User: How does this starting minibinder sit on its target, the beta-lactamase hydrolase-like protein phosphatase-like domain-containing protein from Alcaligenaceae?

Target: MIETSFTQLNEDYAVAPQMSPDEVRTAAKQGFKSLLINRPDGEGGPAQPTSQEMIELAESLGMTAVYLPIISGGPTEADVEEFAIVIETLPKPVLAYCRSGNRSATTYALAVARES

Starting design: MSEEERVEEKAKELVRNYYRRRGYPPGFRRELVEFYKNGSSSFFEKYFTPRELEIVRRMFRRILRRVQ

A model of the two together, with the target as the first chain:
Amino acid sequence: MIETSFTQLNEDYAVAPQMSPDEVRTAAKQGFKSLLINRPDGEGGPAQPTSQEMIELAESLGMTAVYLPIISGGPTEADVEEFAIVIETLPKPVLAYCRSGNRSATTYALAVARES
Amino acid sequence: MSEEERVEEKAKELVRNYYRRRGYPPGFRRELVEFYKNGSSSFFEKYFTPRELEIVRRMFRRILRRVQ
Repeated sequence: MIETSFTQLNEDYAVAPQMSPDEVRTAAKQGFKSLLINRPDGEGGPAQPTSQEMIELAESLGMTAVYLPIISGGPTEADVEEFAIVIETLPKPVLAYCRSGNRSATTYALAVARES
Repeated sequence: MSEEERVEEKAKELVRNYYRRRGYPPGFRRELVEFYKNGSSSFFEKYFTPRELEIVRRMFRRILRRVQ
């Protein structure tokens, strides 16, 4: 299996740009326990897999999966608070994605800051 | 598993289930905000005794102290 370009931030958390279904399968094989979808549905047009499709796929592979959209230009303070609670609930390691991975990385840094 | 751990794990499961549901109305964030700021939530009150609710409130306050 060819490794994907997931960017590992620490032992518990990695980010990626928009994932394909094949990349979700790769993530499951690599041992990720959770998929966190930060890209709002529809943002990339009709070619973007919906959060529903990606959650169903991840769950079929034994992962936990959740949809927590962060609007481009975010995160807001509210996004960070919600993310902090949600990330605490997810089995680790977690793989999150948005369009480029930046929102997923920035929000994590703000939500799981200095005391972890 | 201690009572605190059991209660915390139940609360985490409820949060996860909320965010995986399709078609569920938005607004769980408002429930979280009302709960940790004001100590009440019609959602969590369905699942926990008053003693257990205090454990959940402490957990949310702990998580949210890490923000920023």

Model: All structures and binding outcomes here are predictions, untested by experiment. The binder's Val15, Leu32, Phe60, Ile63 and Leu64 gather around Ile85 on a target helix. Binder Tyr19 lies between that helix and a neighboring strand, while arginines pair with target glutamates.

User: What does K12Y/R66K do?

Model: Lys12 rests on target Thr89, and Arg66 forms a salt bridge with target Glu88. This design is a much poorer predicted binder than the start. It has no reliable placement, so contacts cannot explain why.

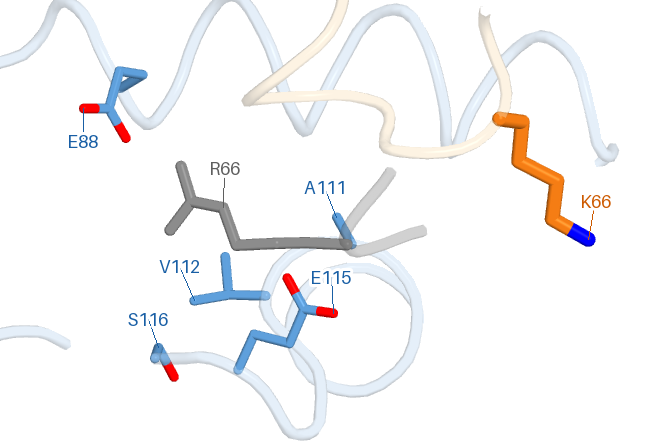
R66K near target Glu88, Ala111 and Val112, with the old side chain gray, the new one orange and target residues blue. Only one of the repeated predictions is pictured each time, with dashes for its possible hydrogen bonds; the text goes by what most predictions agree on, which may be fewer bonds.

User: And Y36F/I63V?

Model: Tyr36 grazes target Glu81, while Ile63 sits against target Ala84, Ile85 and Glu88. Predicted binding is about unchanged, so the start remains the parent sequence. Phe36 reaches target Ile85, and Val63 keeps the same partners, suggesting that a smaller branched side chain suffices.

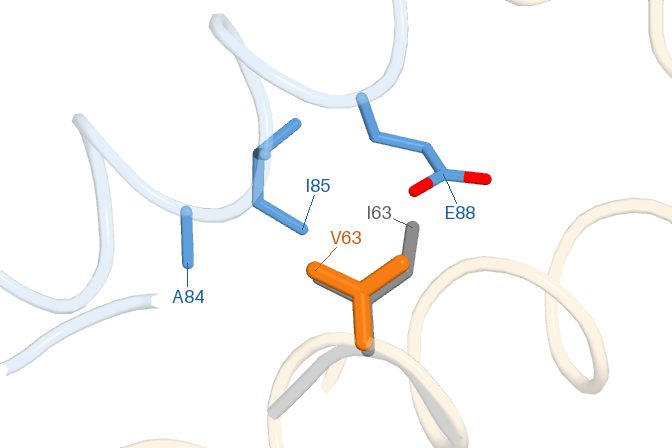
I63V beside target Ala84, Ile85 and Glu88.

User: What about R16K/V67L?

Model: Arg16 touches target Thr89 and Leu90, hydrogen-bonding to the Thr89 backbone; Val67 touches target Val80. The design underperforms in silico. Leu67 adds target Glu81 and Ala111, but Lys16 shifts to target Thr64 without the hydrogen bond, and binder Tyr19 and Gln68 lose their backbone bonds. Those losses may outweigh the added packing.

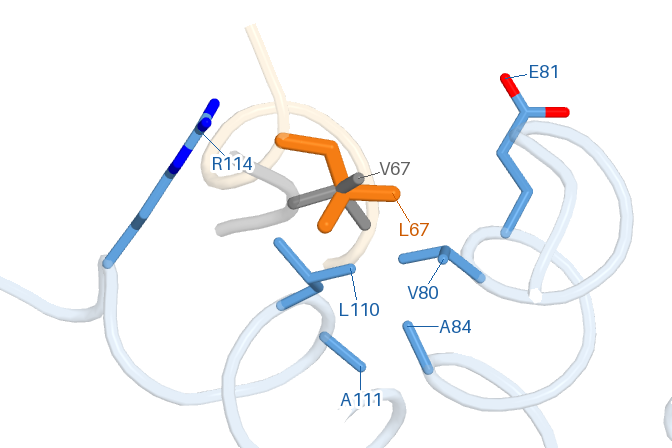
V67L with target Val80, Glu81 and Ala111.

User: How does Y19I/Q68D fare?

Model: Tyr19 nestles among target Val66, Leu68, Glu82 and Val86, hydrogen-bonding to Glu82 and the target's Tyr67 backbone. Gln68 makes a backbone bond with target Leu110. By the model, this design is far less likely to bind. No dependable pose emerges, perhaps because isoleucine lacks tyrosine's ring and hydroxyl, though Asp68 may contribute.

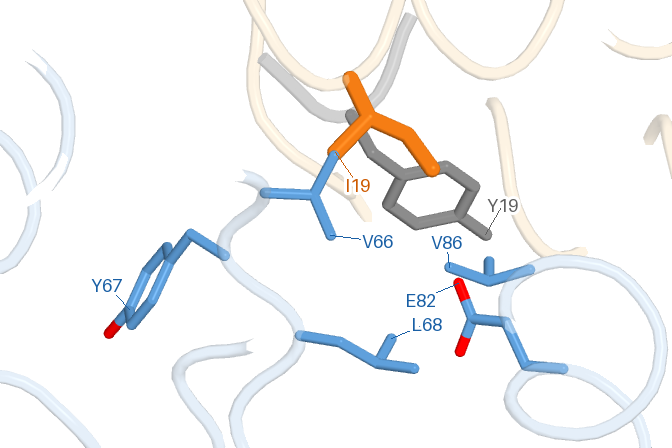
Y19I among target Val66, Leu68, Glu82 and Val86.

User: What happens with P25R/L53R?

Model: Neither Pro25, in a loop, nor Leu53, in helix 4, steadily touches the target. The design is a better predicted binder and becomes the parent sequence. Neither arginine makes a lasting contact either, leaving the gain unexplained.

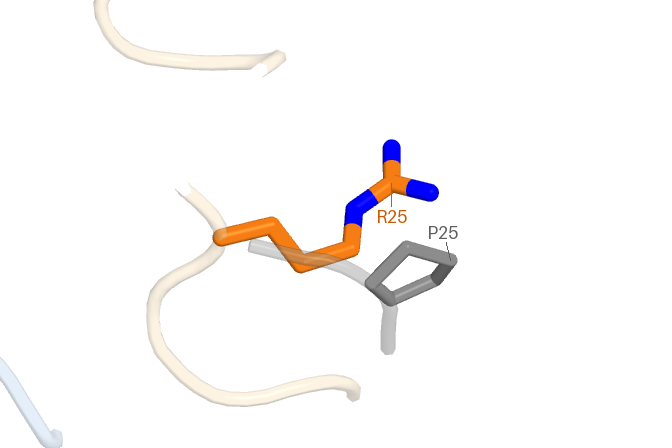
P25R, with no target residue close enough to draw.

User: And Y19I/R29Y?

Model: Tyr19 spans the target's strand and helix, and Arg29 now forms salt bridges with target Asp79 and Glu82. The design badly underperforms the parent sequence in silico. Its position is uncertain; both changes remove partners of target Glu82, which may matter.

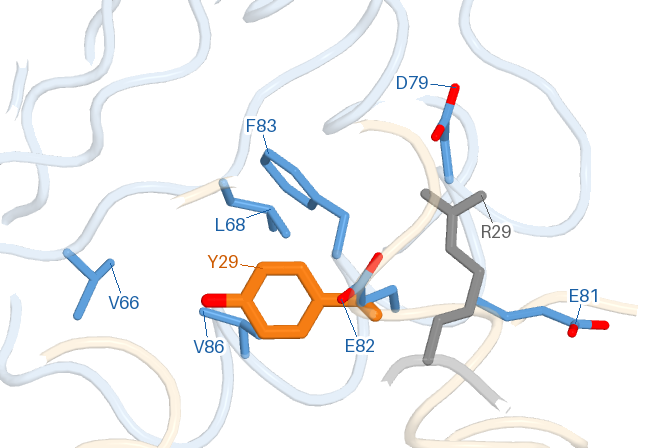
R29Y near target Asp79, Glu81 and Glu82.

User: What does V15I/R16Q/G23P do?

Model: Val15 touches target Thr89, Arg16 meets target Thr64, Thr89 and Leu90, and Gly23 has no steady partner. This design is more likely to bind, by the model, and all three changes carry forward. The larger Ile15 adds target Ile85, Gln16 keeps the bond to the Thr89 backbone, and binder Arg66 gains a backbone bond with target Ala113. Pro23 makes no steady contact but may stiffen its loop. No single change can be credited.

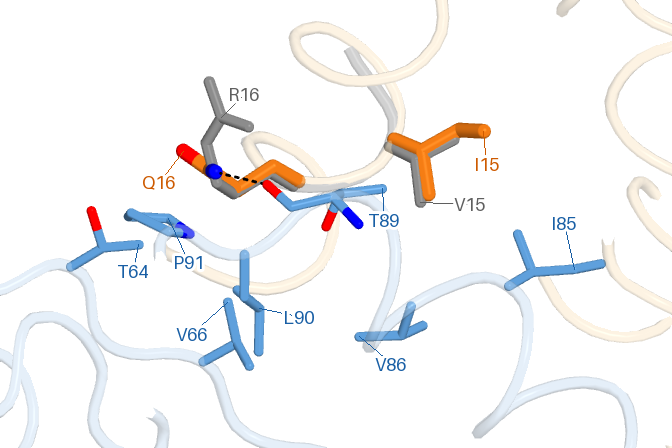
V15I/R16Q beside target Thr64, Ile85 and Thr89.

User: How about F60N/I63F?

Model: Phe60 and Ile63 both press on target Ile85 from helix 4. The result is a far poorer predicted binder, with no convincing placement. Polar asparagine may suit this hydrophobic patch poorly, and phenylalanine at 63 may crowd it.

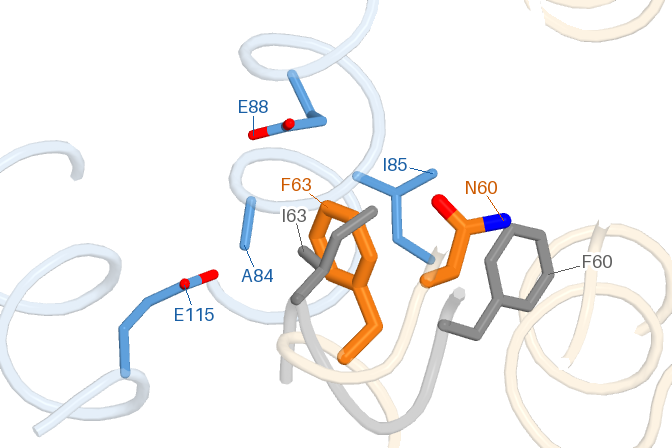
F60N/I63F with target Ala84, Ile85 and Glu88.

User: And Y24R/I63L?

Model: Tyr24 now lies against target Tyr67 and Pro69, and Ile63 against the target helix. In silico, the design falls far below the parent sequence. Its pose is unresolved; losing the aromatic ring or altering the branching at 63 could be responsible.

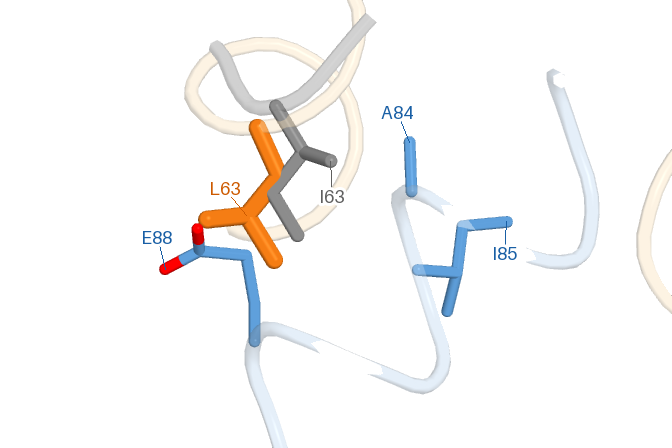
I63L beside target Ala84, Ile85 and Glu88.

User: What comes of R20V/I63F?

Model: Arg20 pairs with target Glu59, while Ile63 contacts target Ala84, Ile85 and Glu88. The model finds binding much less likely and cannot settle on a pose. Bulk at 63 is again a suspect, but valine also forfeits a salt bridge.

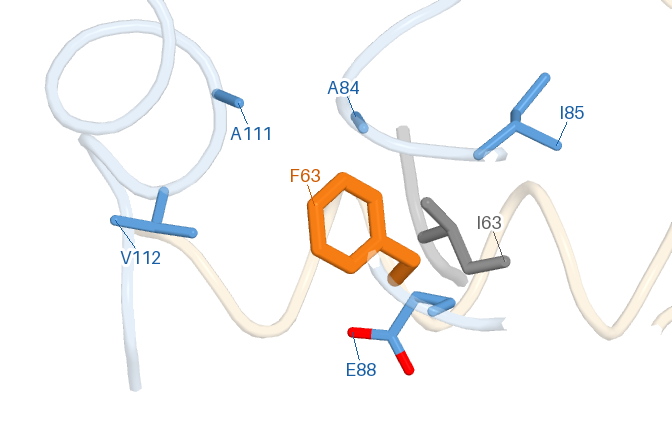
I63F near target Ala84, Ile85 and Glu88.

User: What about K12Y/Y19N/R66Q?

Model: Lys12 touches target Thr89, and Tyr19 sits between strand and helix. Arg66 pairs with target Glu88 and makes backbone bonds with target Ala113 and Arg114. This design underperforms heavily in silico and lacks a trustworthy pose. Removing both a packed ring and a charge pair is plausibly costly.

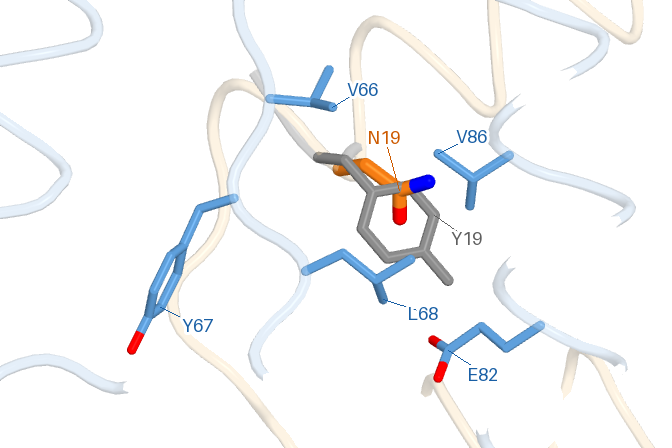
Y19N among target Val66, Leu68, Glu82 and Val86.

User: And K12H/Y19V/F60I?

Model: Lys12 meets target Thr89, Tyr19 the patch around target Val66 and Val86, and Phe60 target Ile85. The design is a much poorer predicted binder. It finds no clear seat, possibly because smaller side chains cannot fill the space the rings leave.

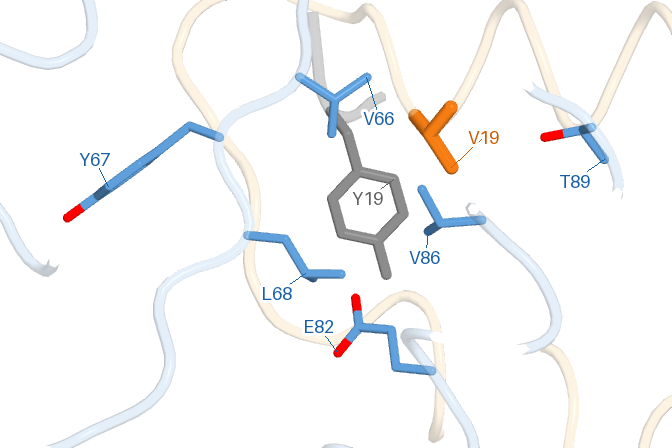
Y19V with target Val66, Leu68, Glu82 and Val86.

User: How does Q16R/V67L turn out?

Model: Gln16 touches target Thr64 and bonds to the target's Thr89 backbone; Val67 now touches target Ala111. Binding is far less likely, by the model. Arg16 keeps that bond and Leu67 adds target Val80 and Glu81, but binder Ile15 leaves target Ile85 and binder Arg66 loses its backbone bonds. Since earlier parent sequences tolerate Arg16, the bulkier leucine may be displacing the tail, though it is never tested alone.

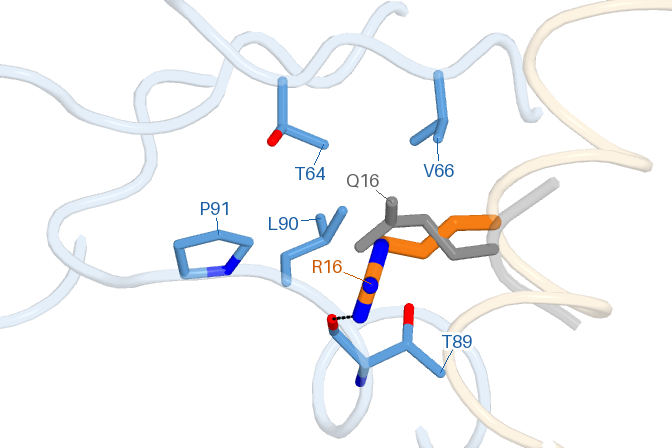
Q16R beside target Thr64, Thr89 and Leu90.

User: What does Y19I/Y24L/Q68L do?

Model: Both tyrosines contact the stretch around target Tyr67, and Gln68 lies against target Leu110 and Ala113. The design greatly underperforms in silico. No reliable arrangement appears, which would fit a need for aromatic packing along that stretch.

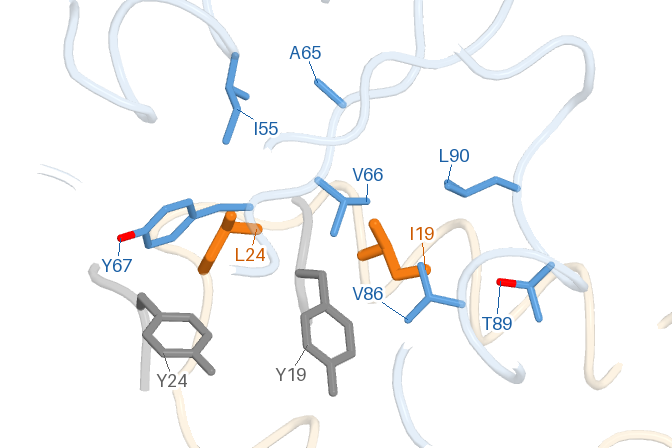
Y19I/Y24L near target Val66, Tyr67 and Val86.

User: And E13R/Y24K?

Model: Glu13, in helix 1, has no steady partner, while Tyr24 leans on target Tyr67 and Pro69. This is a poorer predicted binder. Neither new residue holds a contact, and binder Ile15 slips off target Ile85. The missing ring is a plausible cause.

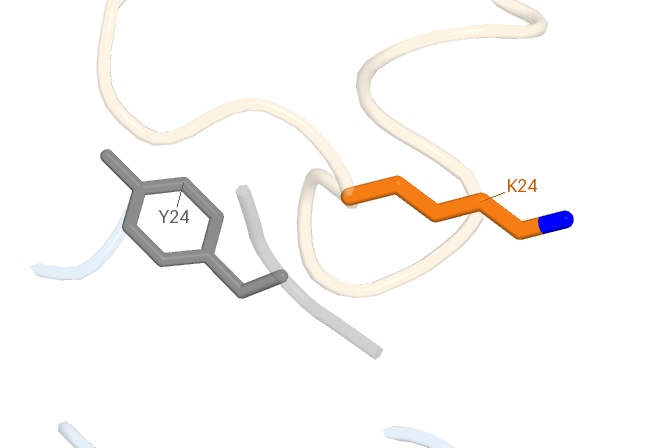
Y24K, with no target residue near enough to show.

User: What happens with R22P/V33S?

Model: In the parent sequence, neither Arg22, in the loop, nor Val33, in helix 2, keeps a target contact. The design outperforms it in silico, and both changes are kept. Pro22 tucks against target Ser51, Gln52, Ile55 and Tyr67, while binder Tyr24 gains target Leu68 and a hydrogen bond to target Glu82. Proline's rigid ring probably supplies packing and shapes the loop, though Ser33, still without a partner, could help indirectly.

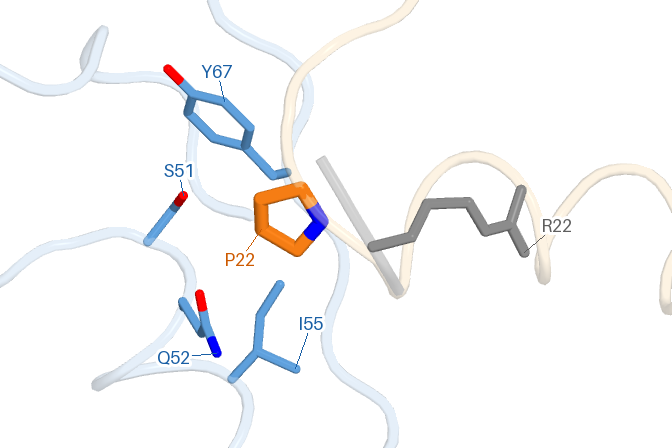
R22P with target Ser51, Gln52, Ile55 and Tyr67.

User: How about R66W/Q68V?

Model: Arg66 pairs with target Glu88 and bonds to the target backbone at Ala113 and Arg114; Gln68 holds target Leu110 and Ala113. The design is much less likely to bind, by the model. Trp66 rests on target Ala111 and Arg114 without those bonds, and Val68 disengages. A new salt bridge from binder Lys12 to target Glu88 apparently cannot offset the loosened tail.

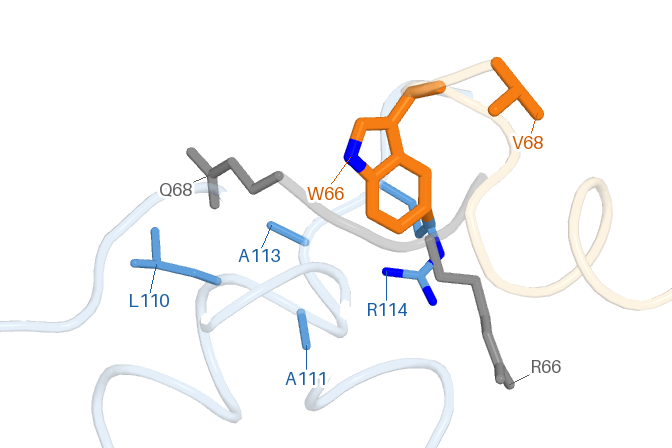
R66W/Q68V near target Leu110, Ala111, Ala113 and Arg114.

User: Which design is best overall, and what does this target want?

Model: The best carries V15I/R16Q/R22P/G23P/P25R/V33S/L53R. It is a far better predicted binder than the start, with a confidently modelled interface.

Final design: MSEEERVEEKAKELIQNYYRRPPYRPGFRRELSEFYKNGSSSFFEKYFTPREREIVRRMFRRILRRVQ

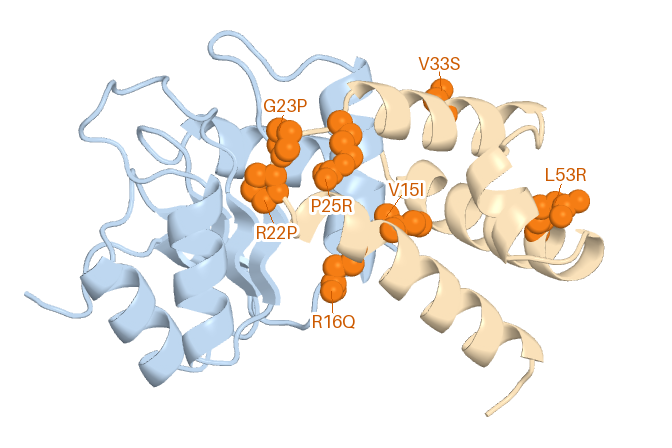
The whole final complex, with the target pale blue, the binder pale orange and side chains that differ from the start as orange spheres.

The predictions favor hydrophobic cover for target Ile85, supplied by binder Ile15, Phe60, Ile63 and Leu64, with valine tolerated at 63. They favor tyrosines at binder positions 19 and 24, packing around target Leu68 and hydrogen-bonding to target Glu82, and a proline-containing loop that sets Pro22 against target Ile55 and Tyr67.

Around this core, they favor a hydrogen-bond donor such as Gln16 for the target's Thr89 backbone, and arginines facing acidic residues: binder 20 and 21 at target Glu59, 29 at target Asp79 and Glu82, and 66 at target Glu88. The preferred tail keeps Val67 and Gln68, with backbone bonds near the target's C-terminus.

Because changes come in groups, the warnings are inferences. The predictions argue against replacing binder Tyr19, Tyr24, Phe60 or Lys12, removing the salt-bridging arginines, placing phenylalanine or leucine at 63, or enlarging Val67 to leucine.